Target, a DUF305 domain-containing protein from Alphaproteobacteria: MGLAAFVSVAGASSAIAAADGFDARMAEAMTRMHHAMMLPPSGDPDRDFAAMMIPHHQGAIDMAKVQLQYGKDPRLRRLAQGIIVEQAQEIAVMQQILDEAPATHPQGHPQ
Starting binder, a 70-residue helical minibinder: YSIKEQKELLIRLAKIIIPKEEKKIKKGKGDNPKSIKIIEVVLKIVDIVQNGDLDEEALDKMFAFLVELL

The predicted pose of the binder on its target:
């Protein structure tokens, strides 16, 4: 492995890798989100909504983080930061709902 | 986006992180020194953000740090 050849290829490879890095990480976020959202129905729409929307929101957060890493437009940087905060809060709410007992309660006891 | 709006986003993010770490401590997984330190650092960041005269770059760096704690 020649150092001079490595340096020359590494310069071009770095530019290509940076472009591929954004595209690859966006595609990874989309794929992960898509797979996690394809859940079998439980018969409880409230729990099914939360279970599906949590990975949807995580995918949006992941994409926003990729934008913060690779993007240059300050308007999109602020939008991505807003997406992260808003959707992380919504995930926390939905996760709390899923952590509670299933749909047999308004009174906090199983039927 | 204004400095006030950036500060608001940081505070909201801190308000997500702190309860998440508190739940890890309360689950009785023994002493959780990592979560205790995270809460301490986040509270210091909140204090600095609320009382400091910070520029956009400092706030962006603090935001990036907090995002890694989510």
């Amino acid at each position: 492995m020649g150092l001079a050849a490595f340096v020359s290829v590494a310069g071009a490879s770095s530019a290509i890798a940076a472009a591929d890095g954004f595209d690859a990480r966006m595609a990874e976020a989309m794929t992960r989100m898509h797979h996690a959202m394809m859940l079998p129905p439980s018969g409880d729409p409230d729990r099914d909504f939360a279970a599906m929307m949590i990975p949807h929101h995580q995918g949006a957060i992941d994409m926003a983080k990729v934008q913060l890493q690779y993007g240059k437009d300050p308007r999109l940087r602020r939008l991505a930061q807003g997406i992260i905060v808003e959707q992380a809060q919504e995930i926390a709410v939905m996760q709390q709902i899923l952590d509670e007992a299933p749909a047999t309660h308004p009174q906090g006891h199983p039927q | 986006y204004s400095i006030k709006e950036q500060k608001e986003l940081l505070i909201r993010l801190a308000k997500i992180i702190i309860p998440k770490e508190e739940k890890k401590i309360k689950k009785g997984k023994g002493d959780n020194p990592k979560s205790i330190k995270i809460i301490e650092v986040v509270l210091k960041i909140v204090d600095i953000v609320q009382n400091g005269d910070l520029d956009e770059e400092a706030l962006d760096k603090m935001f990036a740090f907090l995002v890694e704690l989510l």

The binding site lies on helices of the target and combines two kinds of surface. One is greasy: Ile84, Val85 and Ala88. The other is polar and largely charged: Lys65, Arg77, Arg78, Gln81, Glu86 and Gln89. The starting binder meets it with its first and third helices. On helix 1, Leu9, Arg12 and Ile16 lie against Val85, with Ile16 also reaching Ala88 and Gln89, while Arg12 forms a salt bridge with Glu86. On helix 3, Glu56 and Asp60 form salt bridges with Arg78, Asp60 hydrogen-bonds to Gln81, and Phe63 covers Gln81, Ile84 and Val85. Val67 rests on Lys65. At the chain ends, Tyr1 touches Arg78 and Leu70 touches Ala88. Helix 2 has no steady contact with the target.

All structures and all changes in binding described here are computed, not measured. Each candidate is compared with the reference, the best design so far, which at first is the starting binder.

In comparison to the running best, the binder carrying D60S shows a large predicted loss of affinity for the target. Asp60, on helix 3, gives the reference a salt bridge with Arg78 and a hydrogen bond to Gln81. Ser60 has neither, and hydrogen-bonds to Arg77 instead. The binder's Gln6 and Glu56 also lose their packing against Arg78. The likely reason is that serine, short and uncharged, cannot replace the two lost contacts. The reference stays as it was.

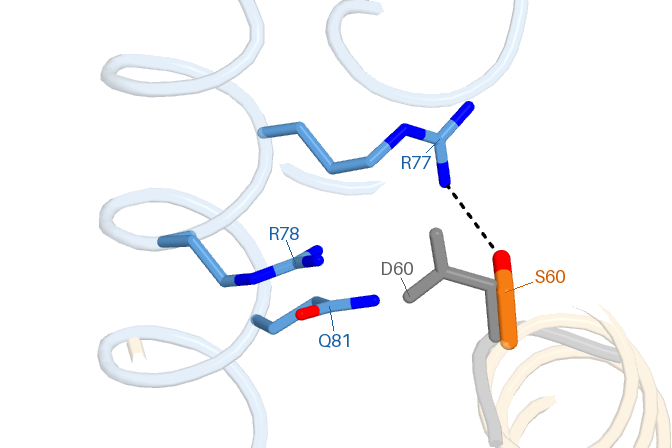
D60S beside target residues Arg77, Arg78 and Gln81, with the old side chain in gray, the new one in orange and the target's residues in blue. Only one of the repeated predictions is pictured each time, with dashes for its possible hydrogen bonds; a bond that most other predictions lack is treated as absent in the text.

Under the I16W variant, interaction with the target is predicted to be strongly disfavoured. Ile16 sits on helix 1 over Val85, Ala88 and Gln89. Trp16 keeps Gln89 but gives up Val85 and Ala88 for Ala92, and the binder's Leu70 loses its own contact with Ala88. Tryptophan is probably too bulky for the space that isoleucine fills. The reference is unchanged.

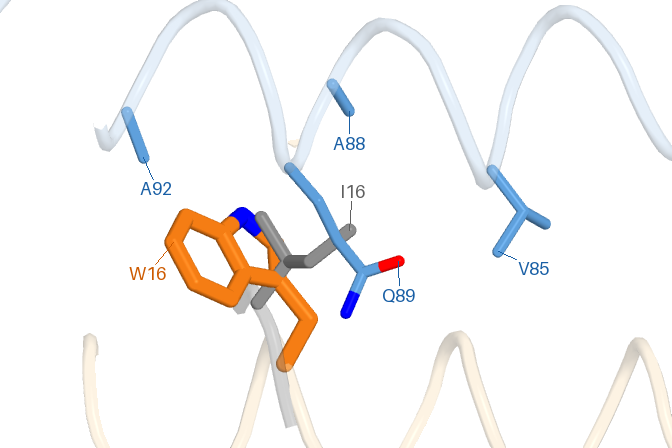
I16W beside target residues Val85, Ala88, Gln89 and Ala92.

My guess, from the predictions, is that Y1F, L9E and R12K together leave binding about unchanged. Phe1 still packs against Arg78, as Tyr1 does. Glu9 and Lys12, both on helix 1, still touch Val85, but Lys12 lacks the salt bridge that Arg12 makes with Glu86. The surviving contacts may be enough to offset that loss, though three mutations made together could also mask one another. The candidate is not carried forward.

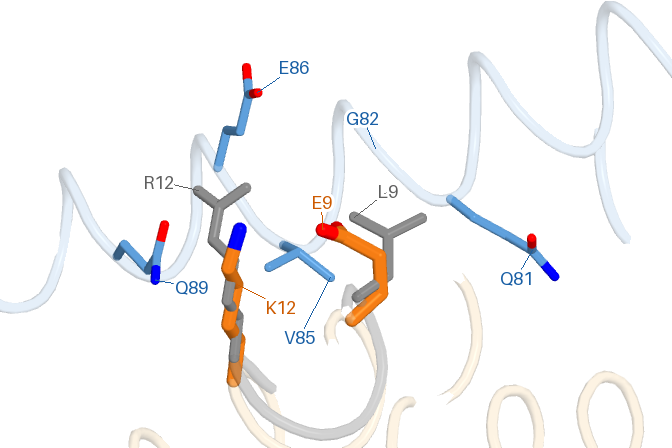
L9E and R12K beside target residues Gln81, Gly82, Val85, Glu86 and Gln89.

With Q6Y, the binder is predicted to hold the target less firmly. Gln6, on helix 1, packs against Arg78 in the reference. Tyr6 turns to Gln81 instead, packing on it and hydrogen-bonding to it, while Asp60 loses its own hydrogen bond to that residue. Leu13 gains contact with Val85, which does not rescue the candidate. Tyrosine, larger than glutamine, seems to compete with Asp60 for a partner already in use. The reference remains in place.

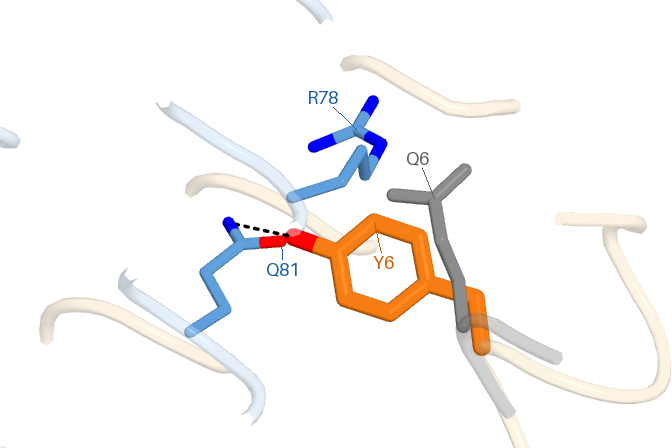
Q6Y beside target residues Arg78 and Gln81.

Bottom line on I16V: predicted binding is essentially unaffected. Val16 keeps the helix 1 contacts with Ala88 and Gln89 and loses only the one with Val85. Valine is one carbon smaller than isoleucine and just as greasy, so the site probably accepts either. The mutation is not adopted here.

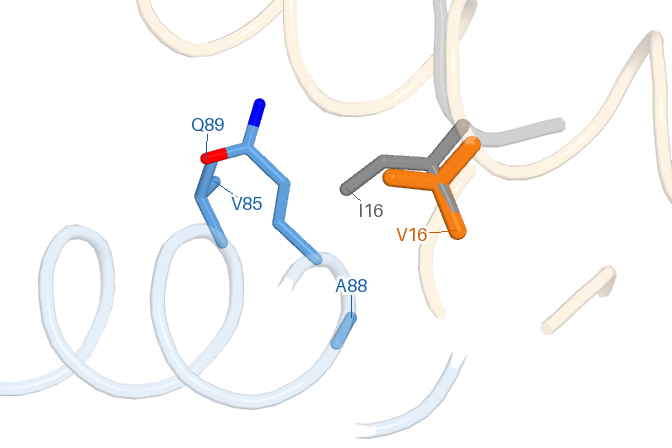
I16V beside target residues Val85, Ala88 and Gln89.

Basically, K34E pushes predicted binding nowhere. Residue 34 is on helix 2, and neither the lysine nor the glutamate makes a steady contact with the target. Even a full reversal of charge appears to matter little at this distance from the interface. The reference is kept.

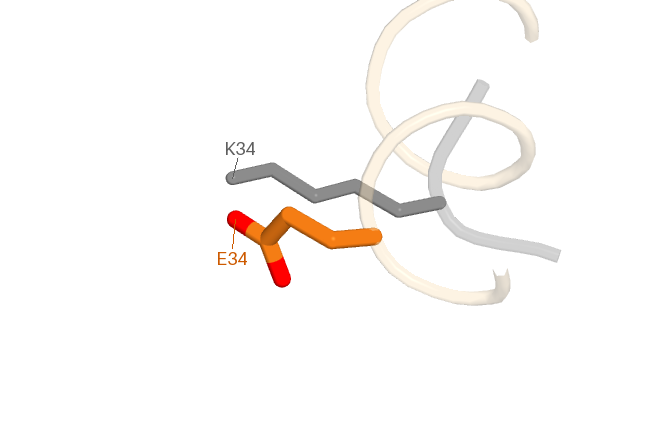
K34E on helix 2, with no target residue close enough to be drawn.

In comparison to the running best, the binder carrying Y1F, R12E and L70V shows a predicted loss of affinity for the target. Phe1 spreads over Pro74, Arg75 and Arg78, a wider footprint than that of Tyr1. Arg12, however, gives up its packing on Val85 and its salt bridge with Glu86, and Glu12 offers only a hydrogen bond to Gln89. Val70 loses Ala88 and merely grazes Gln58, Lys65 and Ile84. Leu13 picks up Val85, but Glu56 no longer packs on Arg78 and Asp60 loses its salt bridge there. A negative charge at position 12, facing Glu86, is a plausible part of the problem, but the mutations are not separated. The reference stands.

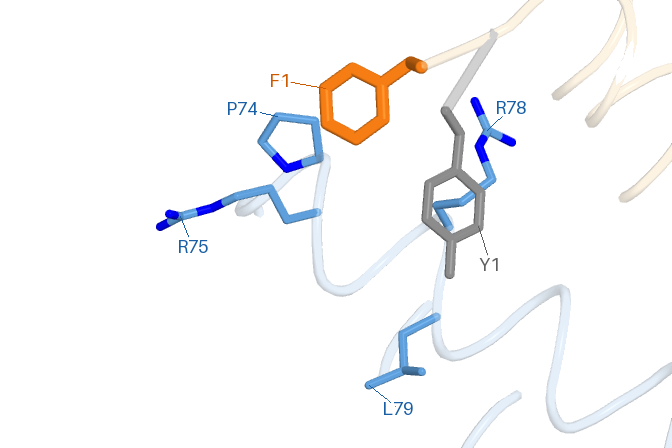
Y1F beside target residues Pro74, Arg75, Arg78 and Leu79.

Under the Y1K, E56T, D60N and V67N variant, interaction with the target is predicted to be strongly disfavoured. The model finds no reliable placement for this binder, so its new contacts cannot be read. What the reference stands to lose is clearer: Tyr1, Glu56 and Asp60 all engage Arg78, and Val67 packs on Lys65. The set removes two negative charges that face Arg78 and adds a positive one, which would be expected to weaken attraction to that arginine. No single mutation can be blamed, and the reference is retained.

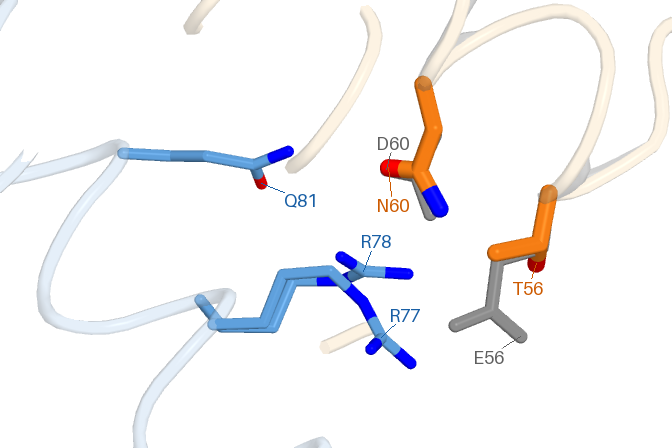
E56T and D60N laid onto the earlier design's pose, beside target residues Arg77, Arg78 and Gln81.

My guess, from the predictions, is that S2E strengthens binding. Residue 2 is at the start of helix 1, and neither Ser2 nor Glu2 shows a steady contact with the target in this comparison, so the contacts do not explain the gain. The added negative charge might favour the nearby arginine-rich surface, but that is only a possibility. The candidate becomes the new reference, and Glu2 is carried forward.

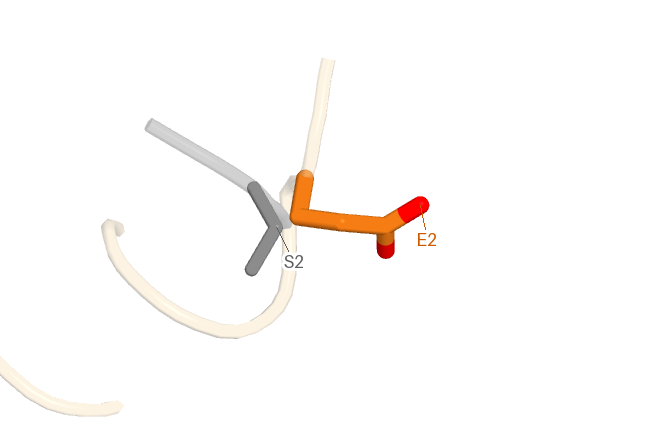
S2E at the start of helix 1, with no target residue close enough to be drawn.

With L9M, L13F, I16V and E68Q, the binder is predicted to hold the target about as firmly. In the new reference, Leu9 packs on Gln81, Gly82 and Val85, and Met9 keeps the last two. Phe13 packs on Ile84 and Val85, where Leu13 only brushes Val85. Val16 keeps Ala88 and Gln89 but drops Val85. Gln68 loses a faint touch on Lys65, and Val67 loses Ile84. Greasy contacts are gained and lost in similar measure, which may be why nothing changes overall. The reference stays.

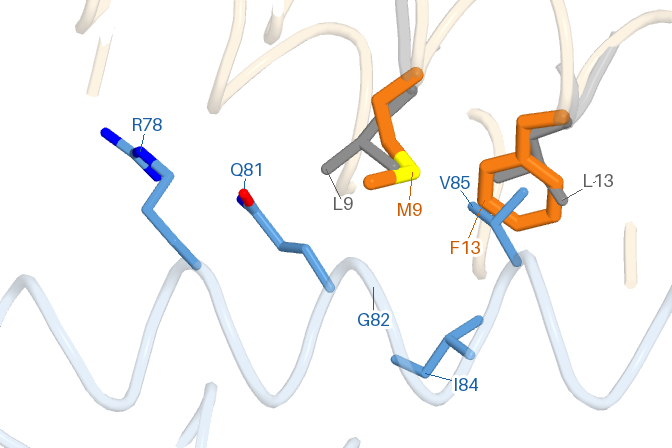
L9M and L13F beside target residues Arg78, Gln81, Gly82, Ile84 and Val85.

Bottom line on L13W, K23Y, D60Q and V67D: much poorer predicted binding. Again the binder has no dependable modelled placement. In the reference, Leu13 lightly touches Val85, Lys23 hydrogen-bonds to Gln96, Asp60 hydrogen-bonds to Gln81, and Val67 packs on Lys65 and Ile84. Asp67 would put a charge next to greasy Ile84, a likely penalty, but the four mutations cannot be told apart. The reference does not change.

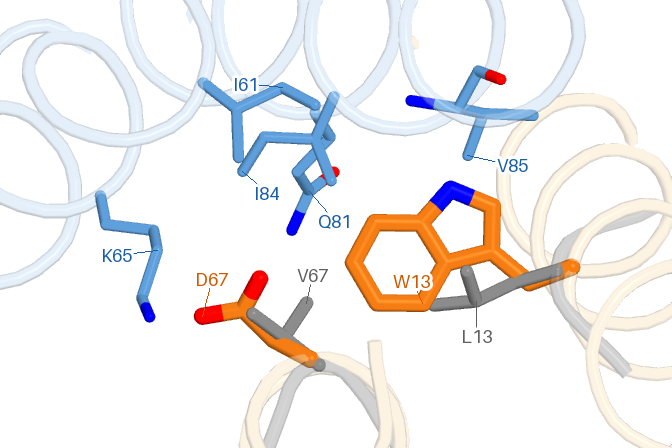
L13W and V67D laid onto the earlier design's pose, beside target residues Ile61, Lys65, Gln81, Ile84 and Val85.

Basically, Y1S, Q6L, I16V and V46I together push predicted binding upward. Tyr1 has no steady contact in this reference, and neither does Ser1. Leu6 lightly touches Arg78 and Gln81, where Gln6 has no steady contact. Val16 keeps Ala88 and Gln89 without Val85, and residue 46, on helix 2, stays clear of the target. Elsewhere, Arg12 packs on Gln89 and Lys23 exchanges its hydrogen bond to Gln96 for a salt bridge with Asp99, while Phe63 loses Leu68. The new pairing of opposite charges at Lys23 may help, but no one mutation can be credited. All four are carried forward in the new reference.

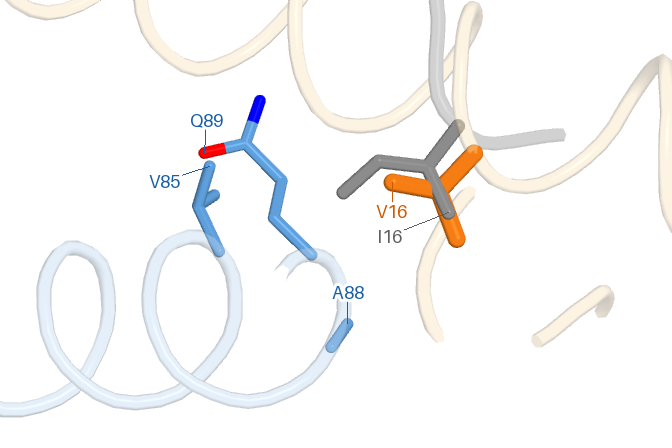
I16V beside target residues Val85, Ala88 and Gln89.

In comparison to the running best, the binder carrying L10T, I36K and Q50E shows a predicted gain in affinity for the target. None of the three positions, one on helix 1 and two on helix 2, has a steady target contact before or after. Indirect changes do appear: Glu5 now packs on Arg78, while Arg12 no longer packs on Gln89 and Asp60 loses its salt bridge with Arg78. These mixed shifts do not explain the gain, nor can it be assigned to one mutation. All three changes enter the new reference.

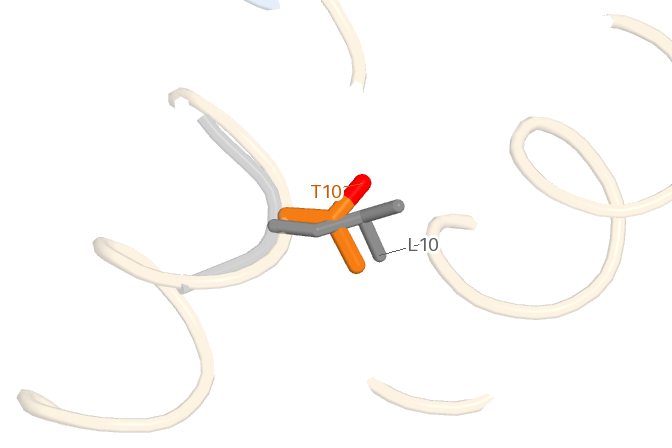
L10T on helix 1, with no target residue close enough to be drawn.

Under the L9V, L13I, E56V and F63V variant, interaction with the target is predicted to be strongly disfavoured. Val9 only skims Gln81 and Val85, where Leu9 packs on both and on Gly82. Val56 cannot form the salt bridge that Glu56 makes with Arg78. Val63 keeps Gln81 but loses Ile84 and Val85, and Glu5 loses its packing on Arg78. There are gains too: Ile13 packs on Val85, Asp60 moves its salt bridge from Arg77 to Arg78, and the backbones of Val67 and Leu70 hydrogen-bond to Lys65 and Gln58. Smaller side chains at positions 9 and 63 probably leave the greasy surface less well covered, though the set is not resolved. The reference holds.

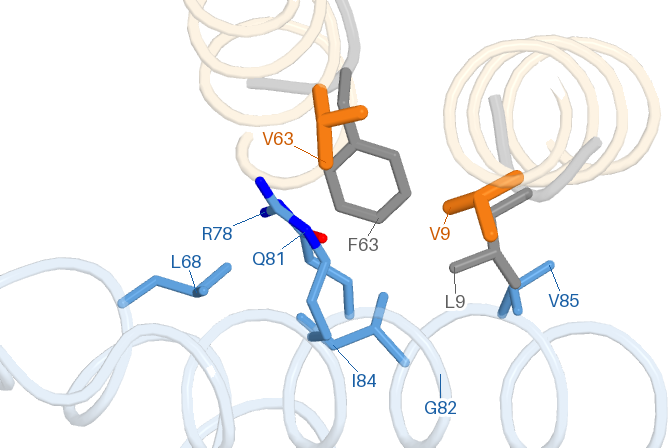
L9V and F63V beside target residues Leu68, Arg78, Gln81, Gly82, Ile84 and Val85.

My guess, from the predictions, is that E2F, E5K and R12Y together weaken binding greatly. In the reference, Glu2 makes a salt bridge and a backbone hydrogen bond to Arg78, Glu5 packs on Arg78, and Arg12 packs on Val85 and hydrogen-bonds to Gln89. Here the whole binder shifts on the target. Phe2 lands on Gly82 and Val85, Lys5 reaches Glu86, Gln89 and Glu90, and Tyr12 moves to Ala92 and Gln96. Leu6 gains Val85, Glu8 gains a hydrogen bond to Gln89, and Leu9 leaves its usual partners for Ala88. Removing two negative charges near Arg78 plausibly loosens the original arrangement. The reference is kept.

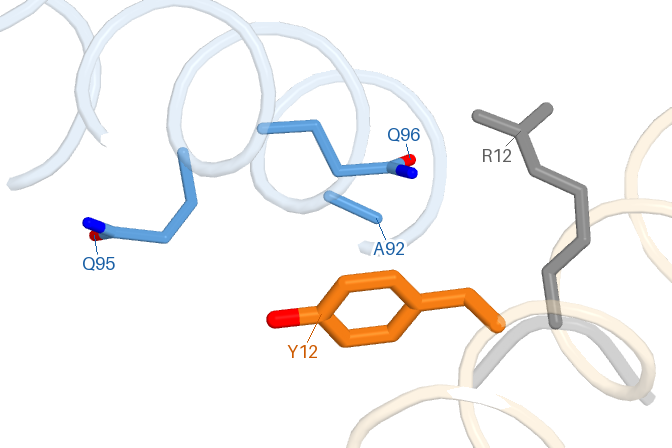
R12Y, with the old binder laid onto the new pose, beside target residues Ala92, Gln95 and Gln96.

With K34E, L43K and D60Q, the binder is predicted to hold the target about as firmly. Positions 34 and 43, both on helix 2, make no steady contact with either side chain. Asp60 has a salt bridge with Arg77 and a hydrogen bond to Gln81, and Gln60 keeps only the hydrogen bond. Meanwhile, Glu5 forms a salt bridge with Arg78, which may compensate for the charge lost at position 60. The reference is not replaced.

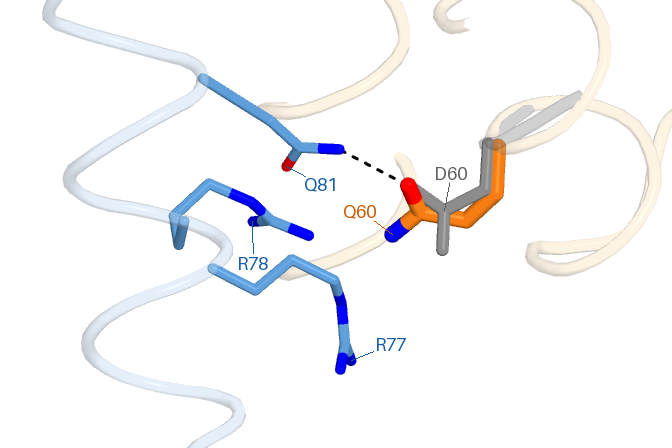
D60Q beside target residues Arg77, Arg78 and Gln81.

Bottom line on E2D, L9I, F63I and L70V: poorer predicted binding. Asp2 keeps the salt bridge with Arg78 but not the backbone hydrogen bond. Ile9 keeps Val85 and loses Gln81 and Gly82, while Ile63 keeps Gln81 and loses Ile84 and Val85. Val70 still packs on Ala88, and its backbone hydrogen-bonds to Lys65, as does that of Val67. Arg12 adds packing on Gln89, and Leu13 on Val85. Phenylalanine's broad aromatic face is probably hard to replace at position 63, but the other mutations may contribute. The reference remains.

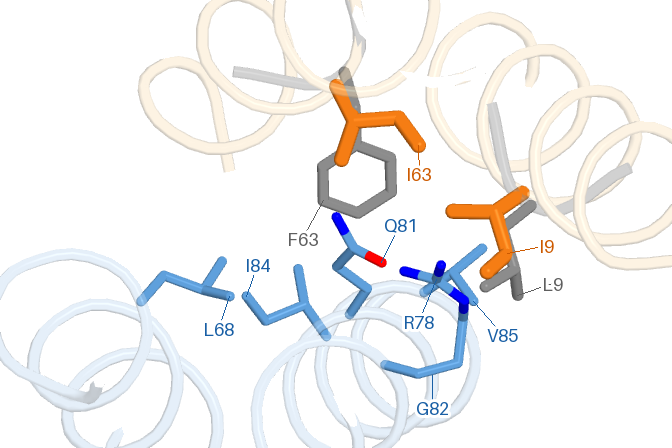
L9I and F63I beside target residues Leu68, Arg78, Gln81, Gly82, Ile84 and Val85.

Basically, D60Q alone pushes predicted binding nowhere. Gln60 loses the salt bridge with Arg77 and keeps the hydrogen bond to Gln81. Phe63 loses Ile84, while Glu5 gains a salt bridge with Arg78. Glutamine is uncharged but still able to hydrogen-bond, so it may preserve enough of the local network. The reference keeps Asp60.

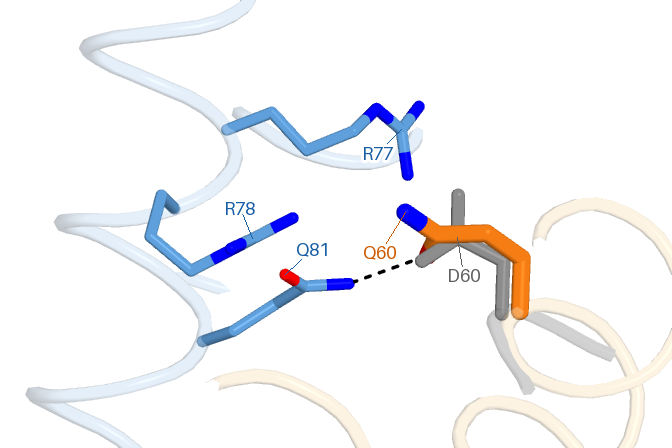
D60Q as a single mutation, beside target residues Arg77, Arg78 and Gln81.

In comparison to the running best, the binder carrying L9Y, R12I, V16L and D60E shows a predicted loss of affinity for the target. Tyr9 keeps all of Leu9's partners and adds Arg78. Ile12 packs on Val85 and Gln89 but has no hydrogen bond to Gln89. Leu16 matches Val16, and Glu60 forms salt bridges with both Arg77 and Arg78 while keeping Gln81. The contacts, if anything richer, do not account for the loss, and its source within the set is unknown. The reference stays in place.

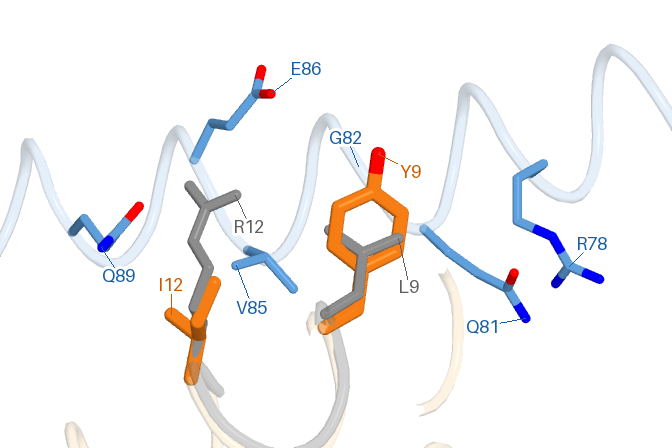
L9Y and R12I beside target residues Arg78, Gln81, Gly82, Val85, Glu86 and Gln89.

The best design overall is therefore the one that gained L10T, I36K and Q50E on top of the earlier accepted mutations. It is predicted to bind far more strongly than the starting binder.

Final binder: SEIKELKELTIRLAKVIIPKEEKKIKKGKGDNPKSKKIIEVVLKIIDIVENGDLDEEALDKMFAFLVELL

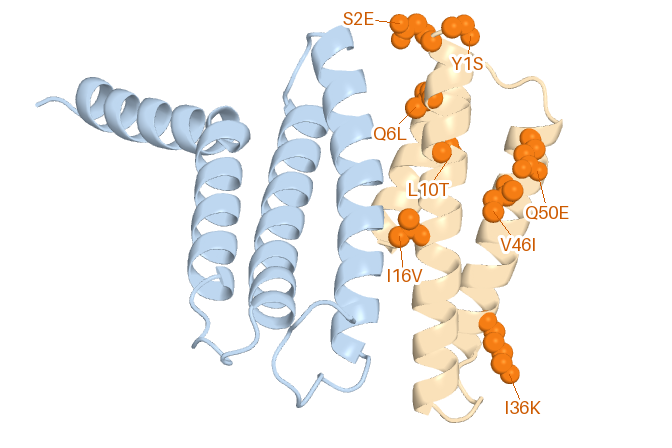
The whole final complex, with the target in pale blue, the binder in pale orange and the side chains that differ from the start shown as orange spheres.

The predictions favor a binder that covers the greasy strip and answers the arginines beside it. On helix 1, position 16 wants a medium-sized greasy side chain: isoleucine and valine score alike, and tryptophan is strongly disfavoured. Leucine at position 9 covers Gln81, Gly82 and Val85, though methionine and even glutamate appear in sets that cost nothing, so this preference is soft. Arginine suits position 12. Lysine is tolerated in one set, while glutamate, tyrosine and isoleucine appear only in losing ones.

Near Arg77 and Arg78, negative charge looks useful. Glutamate at position 2 helps on its own, and glutamates at 5 and 56 also engage Arg78. Position 60 should keep its hydrogen bond to Gln81: aspartate and glutamine serve equally well, and serine does not. Tyrosine at position 6 is best avoided.

On the rest of helix 3 and the chain end, Phe63, Val67 and Leu70 cover Gln81, Ile84, Val85, Lys65 and Ala88. Every replacement tried at these three positions belongs to a losing set, which argues for keeping them without proving that each is essential. Helix 2 is more permissive, and position 34 accepts either charge. Finally, contacts alone are an incomplete guide: some predicted gains come without a new contact at the mutated residue, and some richer interfaces are predicted to bind less well.